# Reading a minibinder's interface with a DUF35 domain-containing protein

Target, a DUF35 domain-containing protein or one domain of it: MTLESSETEFAATYAPYAAEGVLYPGREGSPLLEFAAGGRVLYLFDRSGPYAARPGPARFIIHGLLDPDGTQLLTEHEEPAERLDVVGVSAVAGQGVLLQVGRLNWVVRARVPLVLGSFIPLPPAQPGDWVAFRTLPPLHGFLPPLP

Starting binder, 87 residues: GLLAYRSPTNLPTFIHAAAEARGASSAEELIEVAVDVLEEYGEVDPEKAEYDVELVVMFFLGVPREEARRIAREVMRRYDERLRRAQ

The site combines the target's N-terminal stretch, including acidic Glu4 and Glu7, with a largely nonpolar surface around Pro31, Phe45, Leu65 and Phe119. The binder approaches it with a short strand, a loop and several helices. All structures and binding outcomes here are computed, with none measured. Every mutation is in the binder, and each design is built on and compared with the current lead, initially the starting binder.

## The strand and helix 2

What happens on changing Tyr5 to Val, in the strand?

Result: The design comes out behind in the prediction. Tyrosine lies against target His63, Leu65, Leu104, Asn105, Gly117 and Phe119. Valine retains only Leu104 and the binder shifts, suggesting it is too small for this patch.

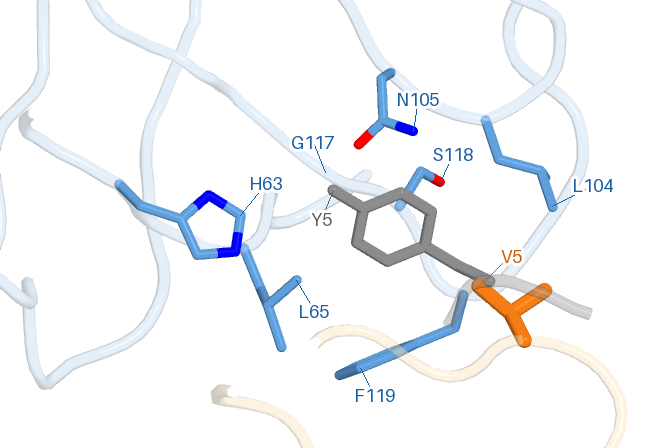
Tyr5 to Val near target His63, Leu104 and Phe119, with the old side chain gray, the new one orange and target residues blue. In every panel, a dashed line is a polar contact in that particular model; some don't hold up in repeat predictions, and the text doesn't count them.

How does Tyr41 to Gly fare in helix 2?

Result: It is predicted to bind more weakly. Tyrosine rests on target Leu3 and Glu4 and hydrogen-bonds to the latter. Glycine makes no lasting contact, and the binder moves. Its flexibility may also loosen the helix.

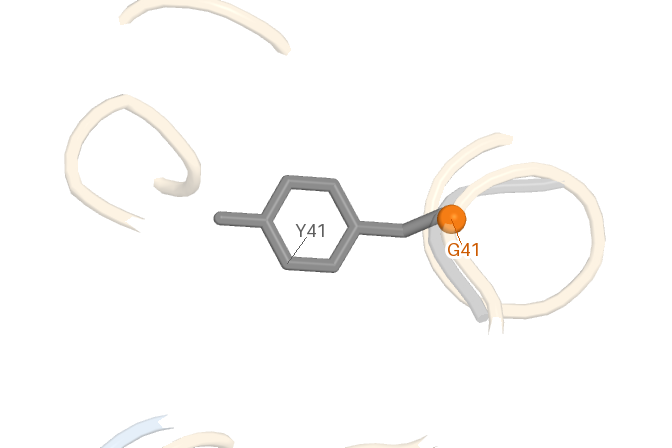
Tyr41 to Gly, with the old binder overlaid on the new pose and no target residue near enough to draw.

## Helix 3 and the strand

What does Leu55 to Ala do in helix 3?

Result: The prediction puts it behind. Leucine spans target Pro31 and Phe45, while alanine reaches only Phe45, probably leaving nonpolar surface poorly covered.

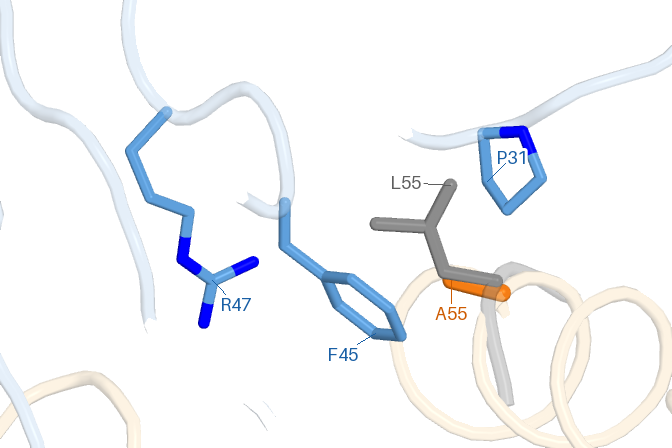
Leu55 to Ala beside target Pro31 and Phe45.

What about Arg6 to Asn in the strand, with Phe59 to Ala in helix 3?

Result: Predicted binding weakens. Position 6 lets go of target Leu3. Position 59 keeps target Phe45 but loses Leu32, Val89 and Ser90, and the binder shifts. Either loss could be responsible.

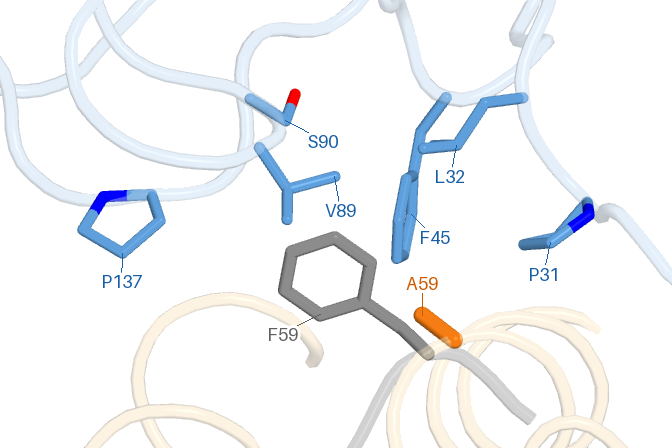
Phe59 to Ala among target Leu32, Phe45 and Val89.

And Arg6 to Tyr alone?

Result: This design also falls behind in the prediction. Tyrosine gives up arginine's contact with target Leu3 and only grazes Leu104. A long, flexible side chain may suit this spot better than a ring.

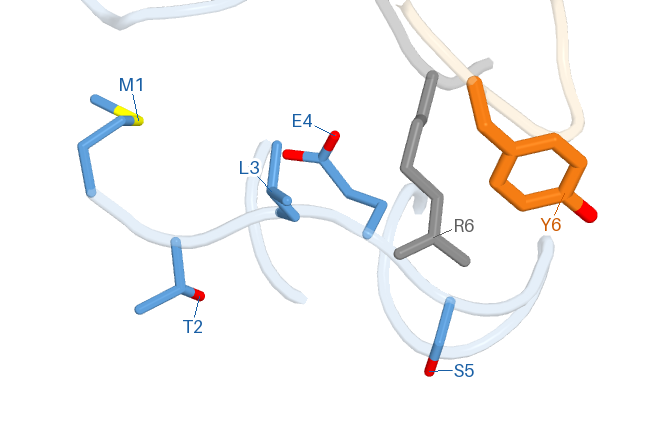
Arg6 to Tyr near target Leu3 and Glu4.

What follows from Lys48 to Met plus Met58 to Gln, both in helix 3?

Result: The pair is predicted to bind more weakly. Uncharged Met48 touches target Leu3 but forfeits lysine's salt bridge to Glu4. Gln58 hydrogen-bonds to the backbone of target Gly29 and keeps Pro31, but no longer packs against Gly29 and Ser30. Their separate effects are unknown.

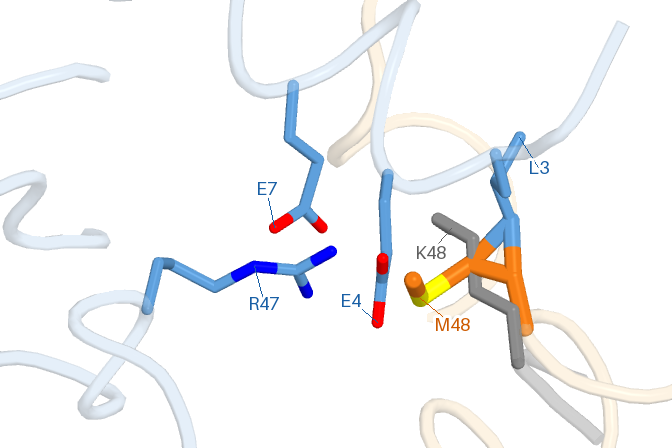
Lys48 to Met near target Leu3, Glu4 and Glu7.

## The loop and its surroundings

How do Ala4 to Ser in the strand and Asn10 to Gln in helix 1 perform?

Result: The design comes out about level in the prediction, so the current lead stays. Ala4 only brushes target Leu104, leaving serine little to lose. Gln10 trades asparagine's contact with target Phe119 and hydrogen bond to the Leu3 backbone for contact with Leu65, perhaps an even exchange.

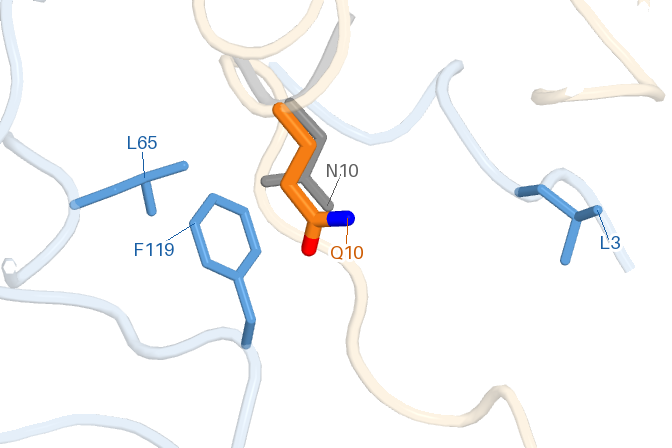
Asn10 to Gln near target Leu3, Leu65 and Phe119.

What if Ser7 to Ala, in the loop, accompanies Lys48 to Met?

Result: Weaker binding is predicted. Alanine lacks the hydroxyl that bonds to target His63, and the backbone hydrogen bond to target Leu3 disappears too. Met48 again loses the salt bridge to target Glu4. Both mutations remove polar links, so neither can be singled out.

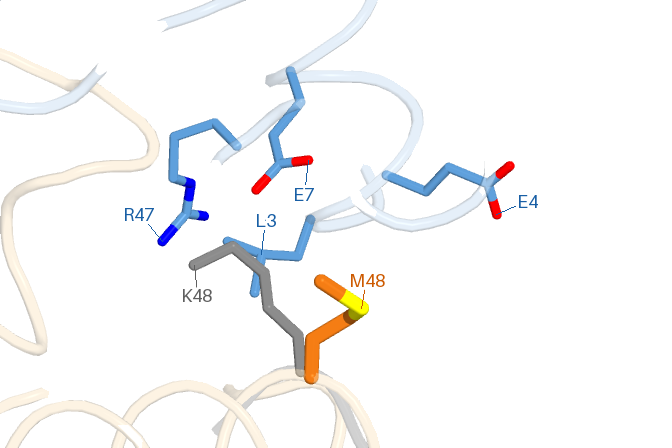
Lys48 to Met near target Glu4, Glu7 and Arg47.

Where does Pro8 to Arg in the loop, with Phe59 to Tyr, land?

Result: It lands behind in the prediction. Proline nestles against target Glu7, Phe10 and Phe142, whereas arginine meets Leu3 and Ser6. Tyr59 keeps phenylalanine's contacts and adds target Pro137. Losing the rigid proline is a plausible cause, but tyrosine's hydroxyl could also suit its nonpolar surroundings poorly.

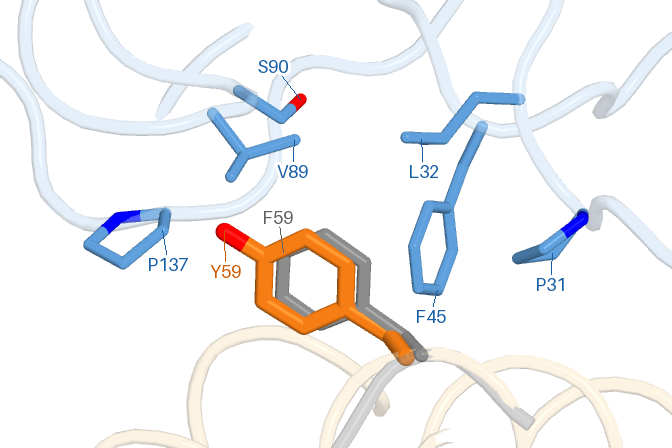
Phe59 to Tyr among target Leu32, Phe45 and Pro137.

## Along helix 3, with the strand

What does Leu55 to Ile do?

Result: It is predicted to bind more weakly. Both residues touch target Pro31 and Phe45, so the contacts offer no explanation. Isoleucine's branch near the backbone may fit the helix less well.

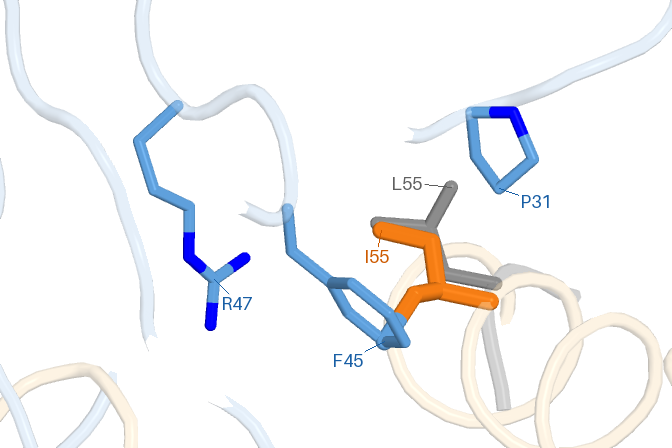
Leu55 to Ile beside target Pro31 and Phe45.

What if Arg6 to Gly joins Leu55 to Ile?

Result: The combination trails the current lead in the prediction. Gly6 loses target Leu3, while Ile55 keeps leucine's partners. Since Ile55 falls behind alone, glycine's share is uncertain.

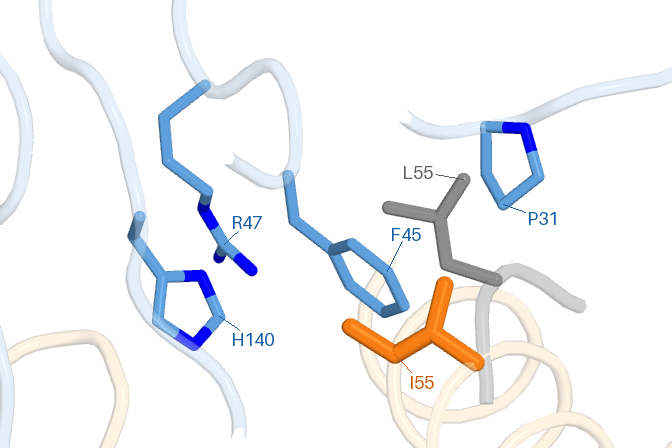
Leu55 to Ile near target Pro31, Phe45 and His140.

How do Asp52 to Val and Phe59 to Trp fare in helix 3?

Result: They come out behind in the prediction. Valine ends aspartate's possible repulsion from target Glu4, but also its salt bridge to Arg47. Trp59 keeps target Phe45 while exchanging Leu32, Val89 and Ser90 for Pro31 and Pro138. The binder shifts, and either lost charge or added bulk might be the cause.

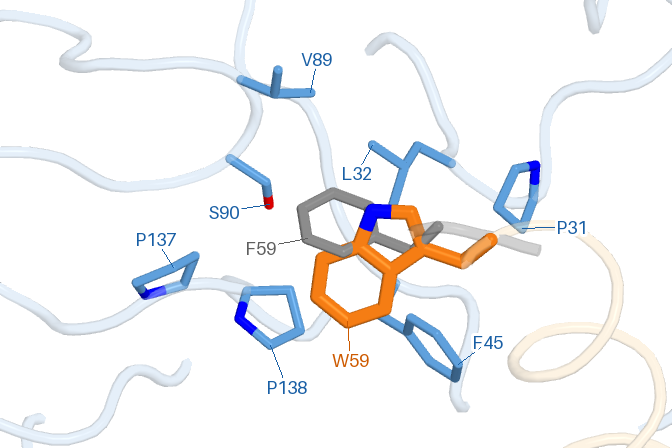
Phe59 to Trp near target Pro31, Phe45 and Pro138.

What about Tyr5 to Trp with Lys48 to Glu?

Result: This design falls far behind in the prediction. No reliable bound arrangement emerges, so new contacts cannot be read. Glu48 could repel target Glu4 and Glu7, and tryptophan could crowd tyrosine's patch.

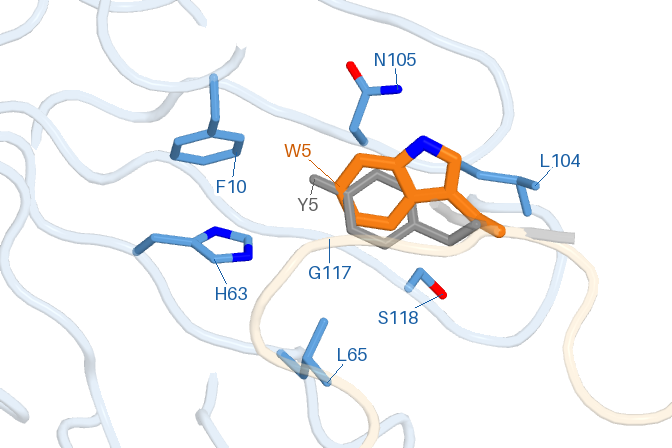
Tyr5 to Trp near target His63, Leu65 and Leu104.

## Helices 1 and 3

What happens with Leu11 to Lys in helix 1?

Result: It comes out ahead in the prediction and becomes the current lead. Leucine only skims target Glu4 and lysine has no stable partner, so direct contacts do not explain the gain. Positive charge may suit this acidic neighborhood. Elsewhere, the backbones of binder Pro8 and Thr9 gain hydrogen bonds to target Arg47. Binder Tyr5 loses target His63, Leu65 and Asn105, as in several designs that fell behind, so that loss alone is a poor guide.

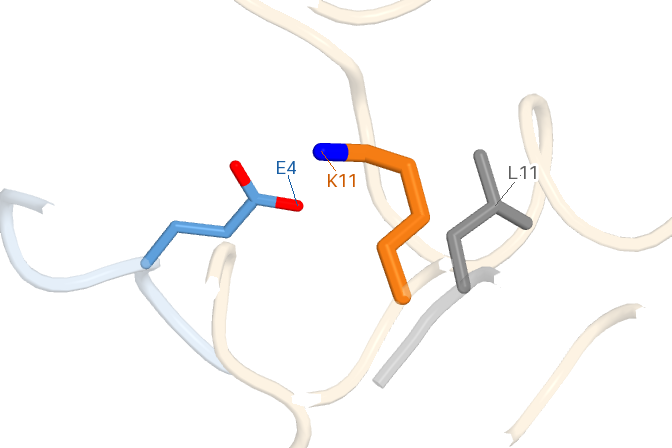
Leu11 to Lys near target Glu4.

With Lys11 in place, what does Phe14 to Glu do in helix 1?

Result: The design is predicted to bind more tightly and takes over as the current lead. Both side chains rest on target Phe119, so an aromatic ring seems unnecessary here. Binder Thr13 gains a hydrogen bond to the backbone of target Pro138, which may contribute.

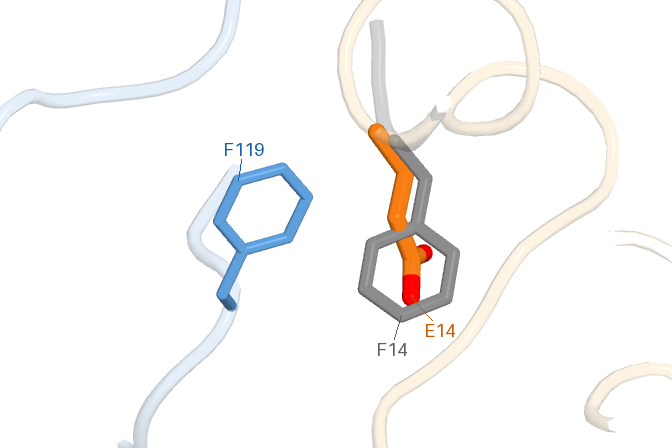
Phe14 to Glu beside target Phe119.

How does Met58 to Arg fare on this background?

Result: Much weaker binding is predicted. Arginine keeps target Pro31 and replaces methionine's packing against Gly29 and Ser30 with hydrogen bonds to their backbone, while the binder shifts. As with glutamine, polar bonds may not repay the loss of a snug nonpolar fit.

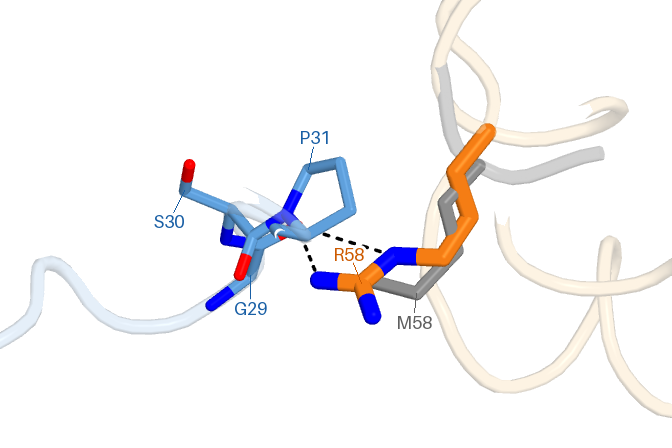
Met58 to Arg against target Gly29, Ser30 and Pro31.

What do Asn10 to His and His16 to Phe do together in helix 1?

Result: The pair moves ahead in the prediction and becomes the current lead. Asn10 now rests on target Leu65, and histidine adds Phe119. Phe16 keeps target Pro137 and Pro138 and adds Phe45. The binder shifts, with its Arg6 gaining backbone hydrogen bonds to target Ser5. Either ring could help by covering more nonpolar surface.

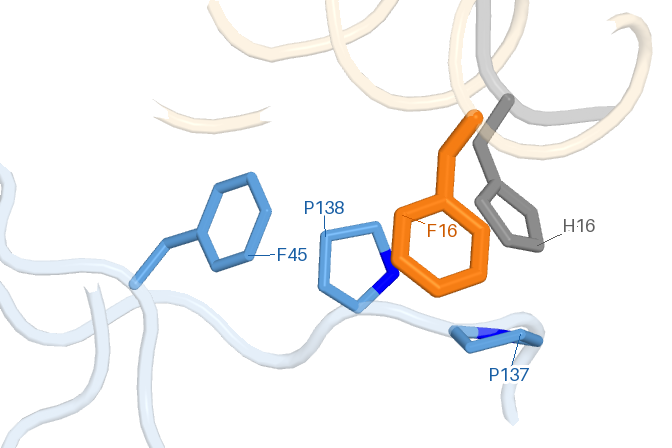
His16 to Phe among target Phe45, Pro137 and Pro138.

## The whole complex

The best design carries His10, Lys11, Glu14 and Phe16, all in helix 1. It comes out far ahead of the start in the prediction, with a confidently modelled interface in which Lys11 now forms a salt bridge to target Glu4.

Its sequence: GLLAYRSPTHKPTEIFAAAEARGASSAEELIEVAVDVLEEYGEVDPEKAEYDVELVVMFFLGVPREEARRIAREVMRRYDERLRRAQ

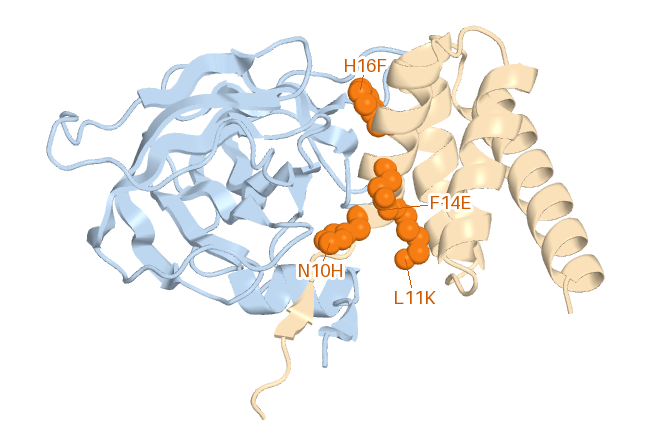
The final complex, with the target pale blue, the binder pale orange and side chains that differ from the start as orange spheres.

## What this target wants

The predictions favor a nonpolar face on the binder's helix 3, with Leu55, Met58 and Phe59 covering the target around Pro31 and Phe45. They also favor keeping binder Tyr5, Arg6 and Tyr41, although Tyr41 has no steady target contact in the final model.

In helix 1, they favor lysine at 11 near target Glu4, glutamate over phenylalanine at 14, and the paired rings of His10 and Phe16. Binder Ser7 and Pro8 in the loop, and Lys48 and Asp52 opposite target Glu7 and Arg47, look worth keeping. Like Phe59, however, these were changed only alongside other mutations.

The predictions argue against valine at 5, tyrosine at 6, glycine at 41, alanine or isoleucine at 55, and especially arginine at 58 or the combination of Trp5 and Glu48.